Researcher: The starting design is a nanobody against a carboxymuconolactone decarboxylase family protein from Bacilli.

Target: MSKRILETEGDNLKIILGEQGFKDMLSIDGIYEDIKEYLLAIPGSIYDRPGLGLKYKEMVAITSLLTQGASEKLLKSHIQGGVNAGLTREEIVECLIQCIPYVGFPRVITAMRASFDVLYE

Starting nanobody: QVQLQESGGGLVQPGGSLRLSCAASGSTSNILFMGWYRQVPGKERELVATIMILGVTKFADSARGRFTISRGNAKNTVYLQMNNLKPEDTAVYYCWSRSASSDRDDTWGQGTQVTVSS

Folding the sequences together gives this model.
């Protein structure tokens, strides 16, 4: 096997984060260079795995971040990532609604508020 | 497929209040946003206020603090309460809805005139 497990160009991660978000991730001031490499290699290689389409991967990412109480900025970023990956706004809304029985109304309302502009536009 | 019916416009003096109503009927199952735009002659329509499913609201800067938006007991009715009205609030007010569908279908009411005379 010639391909290293963490080797990635980050093509799918760039789709998720968008061009500017991807550049911002790689240009974080004051971060050690090896940590910056992990920020590309780990999520980049996982997003590249076959067997689950990119939009379904992002549905998992959105719901996982929602469940742990991720910041509104991070939730908005990944909800935009869902659109970038091919989720419709209806699919995103239904994904968030589906979480209500498991995470409660407040977290879902927070996610909808944080992503208002993404869902509006 | 969606029909919107506004009511409640009229003439009011500066500092007064009006309450606009909008009822949606027809194929309303995919409505994500309901709300209000307004239009001054010669200008484009601008957002005034909107309410999303689960009650999330947003207001234009000019409306924040003076206007509130709410849902009625009927599932597809929204109200715009406009307080402390100013002459610059004079416009035709349109009820508006946007679906969650991939087509992003917008529906507009026929509009109701709000006039704030000085």
């Amino acid at each position: 096997m010639s391909k290293r497990i963490l080797e990635t160009e980050g093509d799918n991660l760039k789709i998720i984060l968008g061009e500017q978000g991807f550049k911002d991730m790689l240009s974080i001031d004051g971060i050690y260079e090896d940590i910056k490499e992990y920020l590309l290699a780990i999520p980049g290689s996982i997003y590249d795995r076959p067997g689950l389409g990119l939009k379904y991967k992002e549905m998992v990412a959105i719901t996982s971040l929602l469940t742990q109480g991720a910041s509104e900025k991070l939730l908005k970023s990944h909800i935009q990532g869902g659109v970038n990956a091919g989720l419709t706004r209806e699919e995103i809304v239904e994904c968030l609604i589906q979480c209500i029985p498991y995470v409660g109304f407040p977290r879902v309302i927070t996610a909808m508020r944080a992503s208002f502009d993404v869902l509006y536009e | 497929q969606v029909q919107l019916q506004e009511s409640g416009g009229g003439l009011v003096q500066p500092g007064g209040s009006l309450r606009l109503s909008c009822a949606a009927s027809g194929s309303t199952s995919n409505i994500l946003f309901m709300g209000w735009y307004r239009q001054v002659p010669g200008k484009e329509r601008e957002l005034v206020a909107t309410i999303m499913i689960l009650g999330v609201t947003k207001f234009a800067d000019s409306a924040r603090g003076r206007f509130t938006i709410s849902r009625g007991n009927a599932k597809n009715t929204v109200y715009l309460q406009m307080n402390n009205l100013k002459p610059e609030d004079t416009a035709v007010y349109y009820c508006w809805s946007r679906s969650a569908s991939s087509d992003r279908d917008d529906t507009w009411g026929q509009g109701t005139q709000v006039t704030v005379s000085s």

How does it sit?

Modeller: It covers a mostly helical face of the target. All structures and binding effects here are computed, and experiments would have to confirm them. Numbering is sequential along each chain.

The binder's CDR2 residues Met52, Ile53 and Leu54 gather around target Met112. Binder Phe33 lies against target Phe116, Leu119 and Tyr120, and binder Lys58 forms a salt bridge with target Asp117. CDR3 reaches target Arg89 and Glu90 and hydrogen-bonds to the backbone at the end of the target chain.

Researcher: Do the binder swaps Ala100Leu and Arg104Lys together leave affinity intact?

Modeller: No, predicted affinity drops. In CDR3, Ala100 sits against target Glu90, while Arg104 hydrogen-bonds to the backbone of target Leu119, Tyr120 and Glu121. The variant has no reliable pose. Leucine might crowd the site, or lysine might miss those bonds.

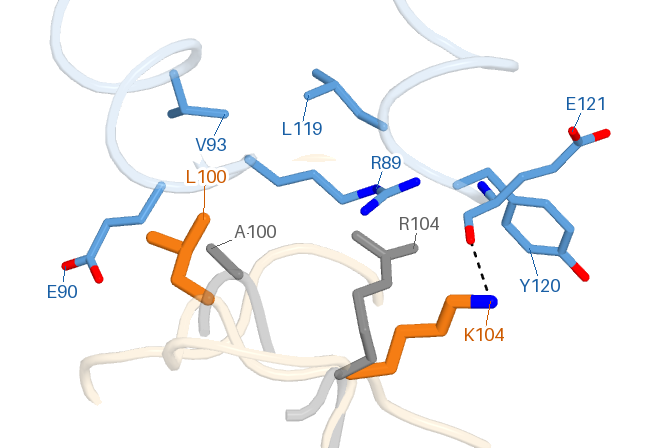
Arg104Lys and Ala100Leu near target Arg89, Glu90 and Tyr120, with old side chains gray, new ones orange and target residues blue. The close-ups each come from a single predicted structure, whose polar contacts are dashed; some don't hold up in repeat predictions, and the text doesn't count them.

Researcher: Does Thr50Arg with Arg98Lys weaken or strengthen the association?

Modeller: It is predicted to weaken it. Thr50 in CDR2 touches target Phe116, and Arg98 in CDR3 bonds to the backbone of target Tyr120. The variant's placement is uncertain; a long, charged arginine may fit poorly beside Phe116, but either swap could be responsible.

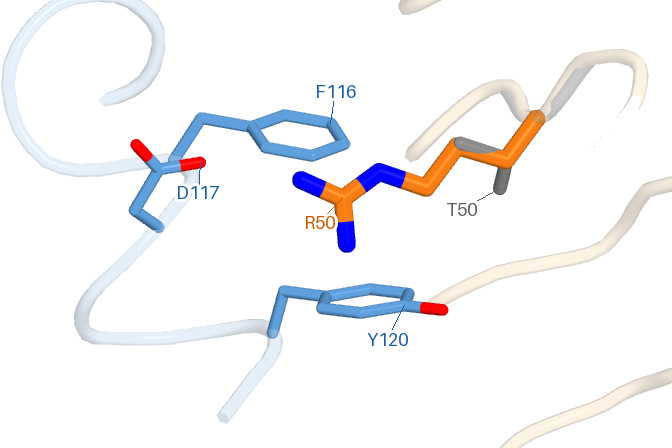
Thr50Arg, overlaid on the earlier pose, near target Phe116, Asp117 and Tyr120.

Researcher: Do Phe33Leu and Leu54Pro make the binder stickier?

Modeller: No, less sticky in the prediction, with no dependable pose. Leucine offers less surface than the Phe33 ring in CDR1. Proline could bend CDR2 and give up Leu54's contacts with target Phe105, Ile109 and Met112.

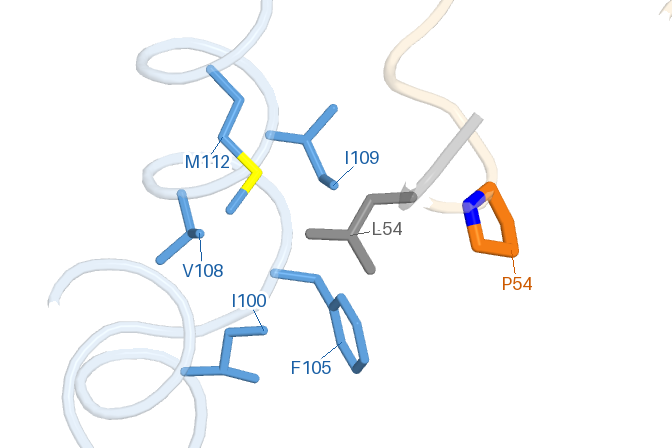
Leu54Pro near target Phe105, Ile109 and Met112.

Researcher: True or false: Arg104Gln would cost some binding.

Modeller: True, binding is predicted to fall, and the pose becomes uncertain. Arg104 lies close to target Arg89, so removing its charge might seem helpful. I infer that its reach and its hydrogen bonds to the target backbone outweigh that repulsion.

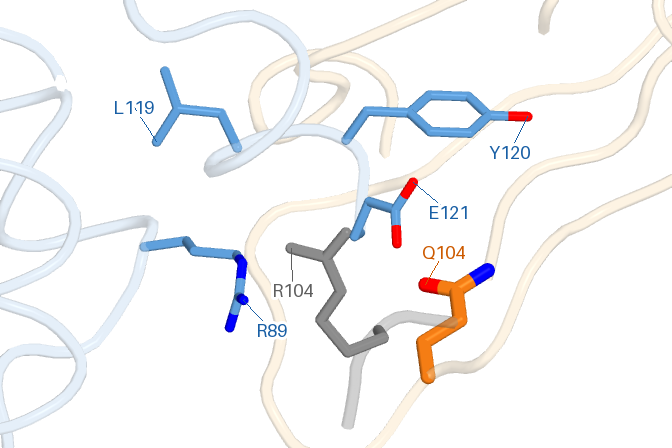
Arg104Gln, overlaid on the earlier pose, near target Arg89, Leu119, Tyr120 and Glu121.

Researcher: Does Phe33Leu with Trp96Glu retain, exceed or fall short of the working design's binding?

Modeller: It falls short in the prediction. Phe33 and CDR3's Trp96 both rest against target Tyr120. No clear pose emerges, perhaps because the pair strips away aromatic surface and puts a charge beside that ring.

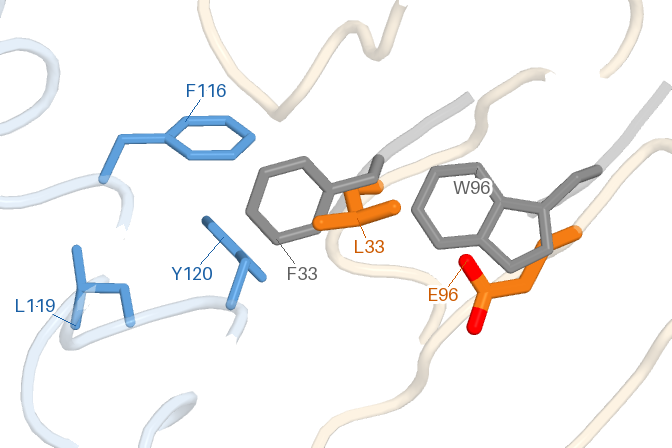
Phe33Leu and Trp96Glu near target Phe116, Leu119 and Tyr120.

Researcher: How does binding shift, if at all, with Leu54Phe and Ala100Gly?

Modeller: Predicted binding shifts upward, and both swaps enter the working design. Phe54 keeps leucine's contacts and also reaches target Ile100, plausibly filling that hydrophobic patch better. Binder Gly100 gives up alanine's packing against target Glu90, but now bonds backbone to backbone with Arg89 as well as Glu90. Either swap could supply the gain.

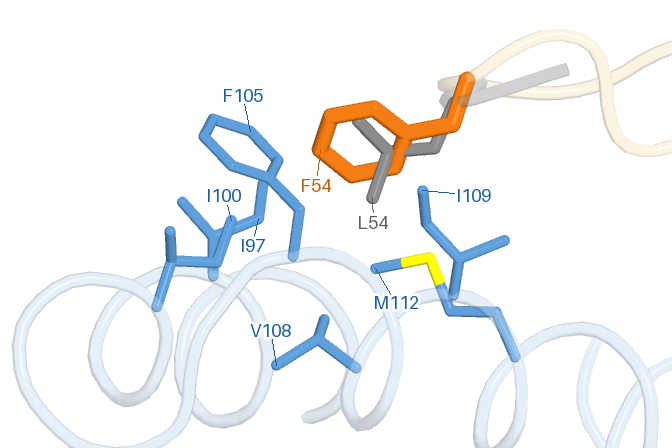
Leu54Phe among target Ile100, Phe105, Ile109 and Met112.

Researcher: Do Ile53Arg and Arg104Val leave affinity intact?

Modeller: No, predicted affinity drops sharply, and the binder finds no settled position. Ile53 lies against target Ile97 and Met112, an unpromising place for a charge, and valine's side chain cannot make Arg104's hydrogen bonds.

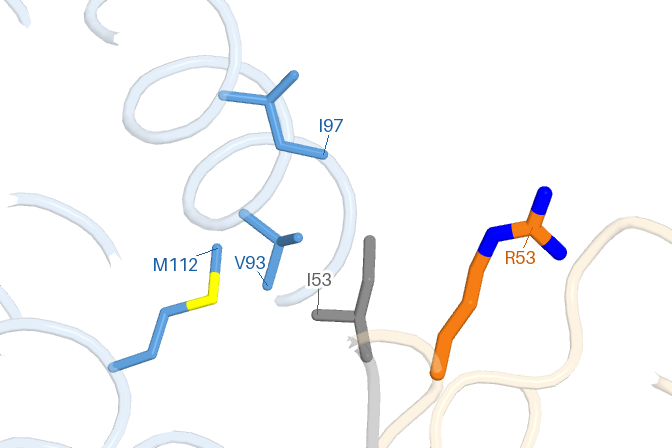
Ile53Arg, overlaid on the earlier pose, near target Val93, Ile97 and Met112.

Researcher: Does Phe54Trp weaken or strengthen the association?

Modeller: It greatly weakens the modelled association. Phenylalanine fits among target Ile100, Phe105, Ile109 and Met112, whereas tryptophan yields no trustworthy pose. Its double ring is probably too bulky there.

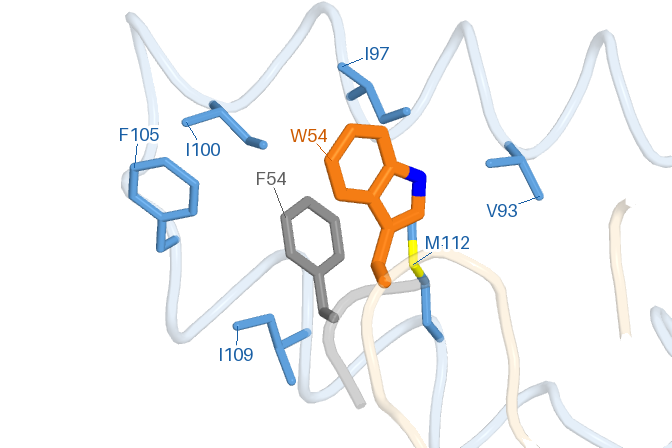
Phe54Trp, overlaid on the earlier pose, among target Ile100, Phe105, Ile109 and Met112.

Researcher: Do Lys58Arg and Arg104Met make it stickier?

Modeller: No, it is predicted to be far less sticky, with its placement unresolved. Arg58 could in principle keep the salt bridge to target Asp117. Methionine is long but lacks arginine's hydrogen-bond donors, so I suspect position 104, without clearing the other swap.

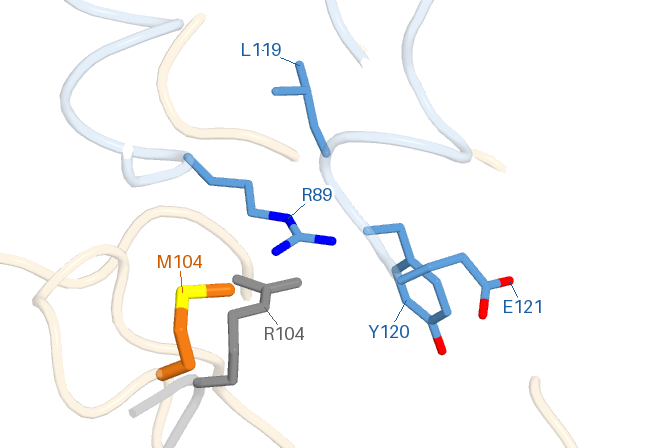
Arg104Met, overlaid on the earlier pose, near target Arg89, Leu119 and Tyr120.

Researcher: True or false: Phe33Tyr with Arg104Lys would cost some binding.

Modeller: True, much of the predicted binding is lost, along with any reliable pose. Both swaps look conservative, yet tyrosine adds a hydroxyl where Phe33 meets target Phe116, Leu119 and Tyr120. Lysine keeps the charge but lacks arginine's broad hydrogen-bonding head.

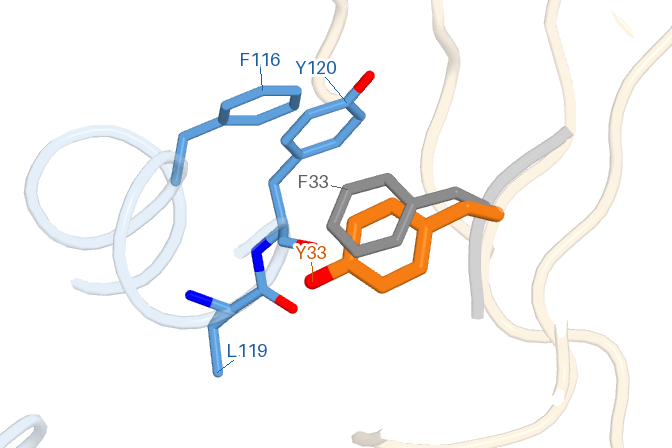
Phe33Tyr, overlaid on the earlier pose, near target Phe116, Leu119 and Tyr120.

Researcher: Does Asn30Arg with Gly55Asp retain, exceed or fall short of the working design's binding?

Modeller: It exceeds it in the prediction, so both are kept. Asn30 in CDR1 only grazes target Glu90, while Arg30 lies against it and forms a salt bridge. That is the likelier cause, since position 55 in CDR2 makes no lasting target contact either way, though Asp55 could act indirectly.

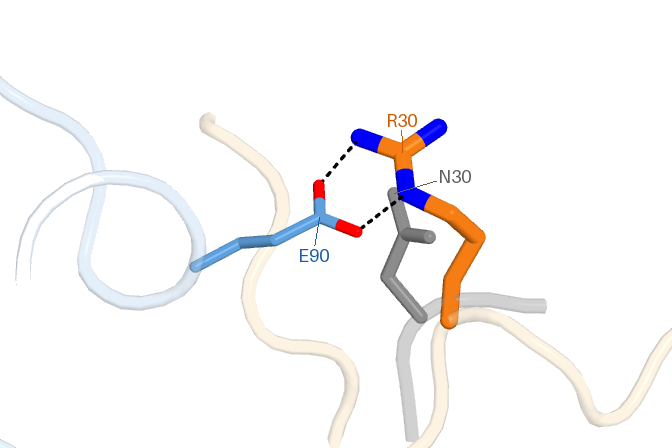
Asn30Arg beside target Glu90.

Researcher: How does binding shift with Phe33Tyr and Arg104Asn?

Modeller: Predicted binding shifts steeply downward, and the pose is unclear. Asparagine is probably too short to reach the target backbone as Arg104 does. Tyr33 again arrives with a change at 104, so its own effect remains unknown.

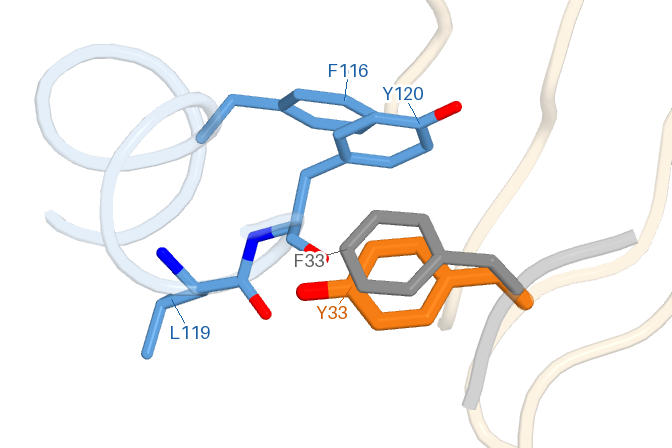
Phe33Tyr near target Phe116, Leu119 and Tyr120.

Researcher: Does Gly100Leu leave affinity intact?

Modeller: No, computed affinity drops. Leucine touches target Glu90 and Val93 but forfeits glycine's backbone bonds to Arg89 and Glu90. Other contacts rearrange, and binder Arg30 no longer nestles against Glu90. A side chain this large seems to hold CDR3 away from the target backbone.

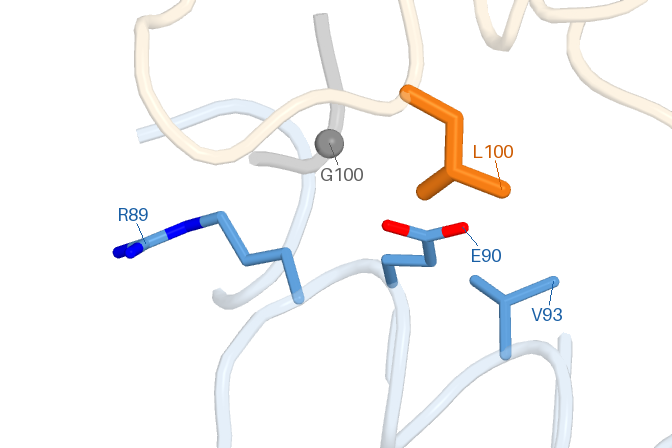
Gly100Leu near target Arg89, Glu90 and Val93.

Researcher: Does Thr57Ser with Gly100Pro weaken or strengthen the association?

Modeller: It weakens it greatly in the prediction. Position 57 in CDR2 only brushes target Phe116 with either residue. Pro100 touches target Glu90, but the backbone bonds vanish, as with leucine. Proline is also rigid and has no amide hydrogen to donate, making it the likelier cause.

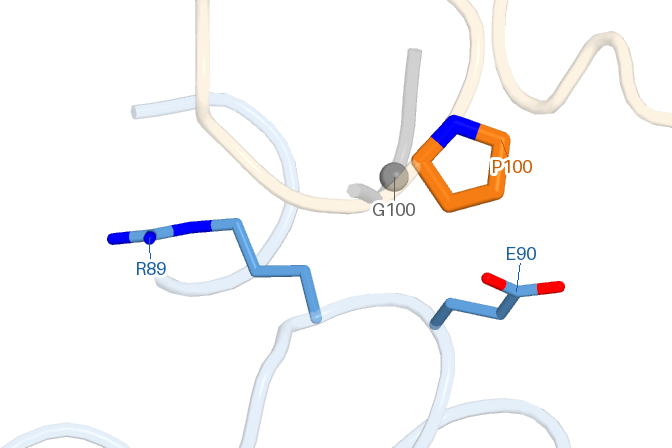
Gly100Pro near target Arg89 and Glu90.

Researcher: Does Phe54Tyr make it stickier?

Modeller: No, the prediction is less sticky. Tyrosine touches the same target residues, but binder Ile53 loses target Ile97, and binder Leu32 loses target Arg89. The hydroxyl may sit poorly in this hydrophobic patch and nudge the binder aside.

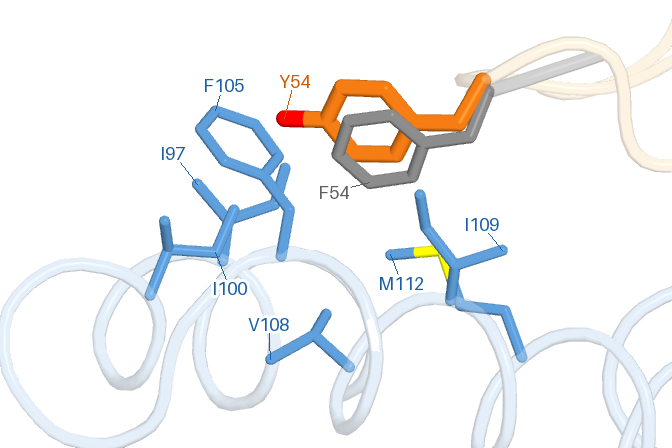
Phe54Tyr among target Ile100, Phe105, Ile109 and Met112.

Researcher: True or false: Phe33His with Ile53His would cost some binding.

Modeller: True, the predicted loss is large, and no convincing pose remains. Both swaps put a polar ring against largely hydrophobic surface, around target Phe116 and Leu119 for position 33, and Ile97 and Met112 for position 53. Their effects cannot be separated.

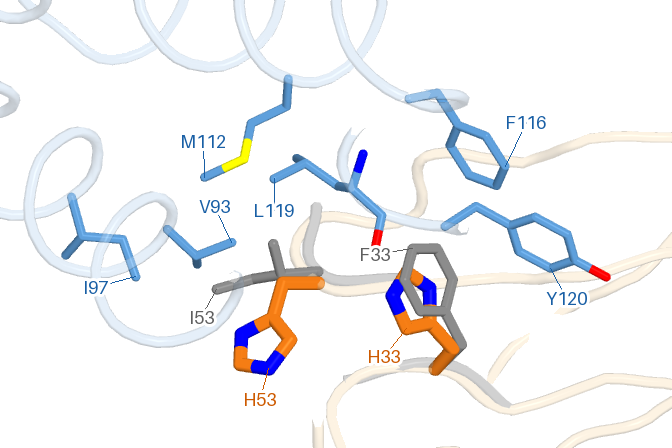
Phe33His and Ile53His, overlaid on the earlier pose, near target Ile97, Met112, Phe116 and Leu119.

Researcher: Does Val56Leu retain, exceed or fall short of the working design's binding?

Modeller: It is predicted to exceed it, and joins the working design. This CDR2 leucine touches target Met112, Arg113 and Phe116, just as valine does, while binder Met52 loses target Leu119 and binder Phe54 loses target Ile100. The longer side chain may fit more snugly, but the contacts don't explain the gain.

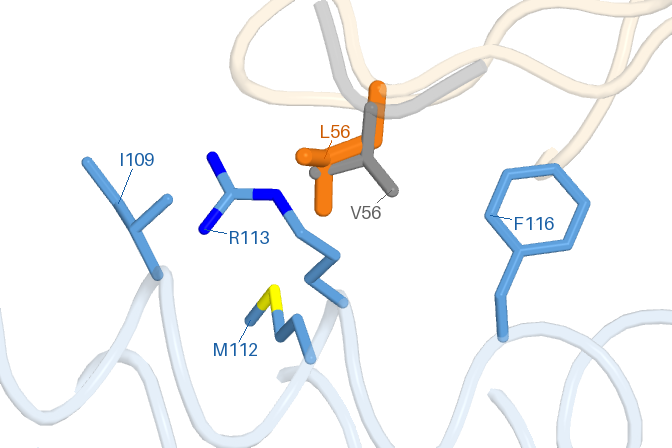
Val56Leu near target Met112, Arg113 and Phe116.

Researcher: How does binding shift with Thr57Asn and Arg104Glu?

Modeller: It shifts far downward in the prediction, leaving no credible pose. Thr57 has little contact to lose. Glutamate might attract target Arg89, but it cannot donate Arg104's hydrogen bonds to the target backbone, which probably matters more.

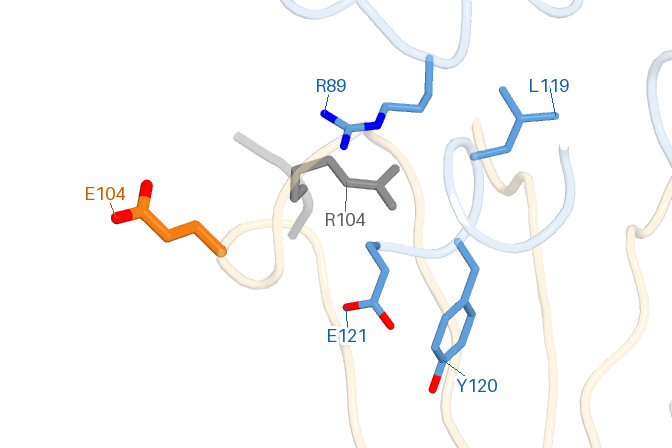
Arg104Glu, overlaid on the earlier pose, near target Arg89, Leu119 and Tyr120.

Researcher: Which design is best overall?

Modeller: The one carrying Asn30Arg, Leu54Phe, Gly55Asp, Val56Leu and Ala100Gly. It is predicted to bind far better than the start, though its interface is modelled with only moderate confidence.

Final nanobody: QVQLQESGGGLVQPGGSLRLSCAASGSTSRILFMGWYRQVPGKERELVATIMIFDLTKFADSARGRFTISRGNAKNTVYLQMNNLKPEDTAVYYCWSRSGSSDRDDTWGQGTQVTVSS

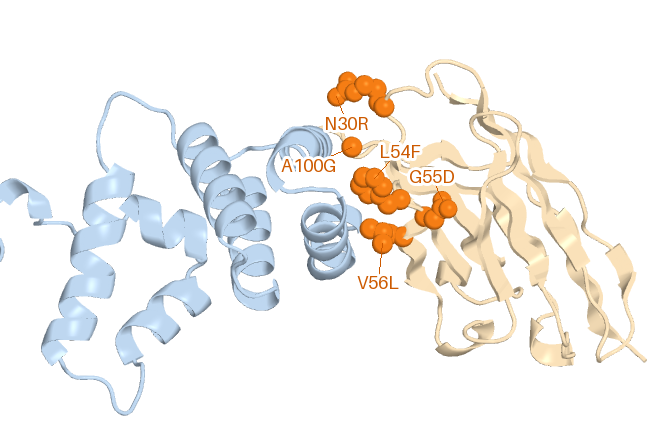
The whole final complex, with the target pale blue, the binder pale orange and side chains that differ from the start as orange spheres.

Researcher: What does this target want from a binder?

Modeller: The predictions favor hydrophobic cover for target Phe105, Ile109, Met112 and Phe116, supplied by binder Ile53, Phe54 and Leu56. At binder position 54, phenylalanine does better than tyrosine and much better than tryptophan. Around target Tyr120, they favor keeping the aromatic Phe33 and Trp96, though those are only changed in paired swaps.

For the polar contacts, they favor binder Arg30 at target Glu90, Lys58 retained at target Asp117, and Gly100 for a close backbone approach to target Arg89 and Glu90. Binder Arg104 is worth keeping for its bonds to the backbone of target Leu119 and Tyr120: every variant replacing it fares worse, although only glutamine is tried alone. The predictions argue against leucine or proline at binder position 100 and, more tentatively, against charged or polar groups on the hydrophobic patches.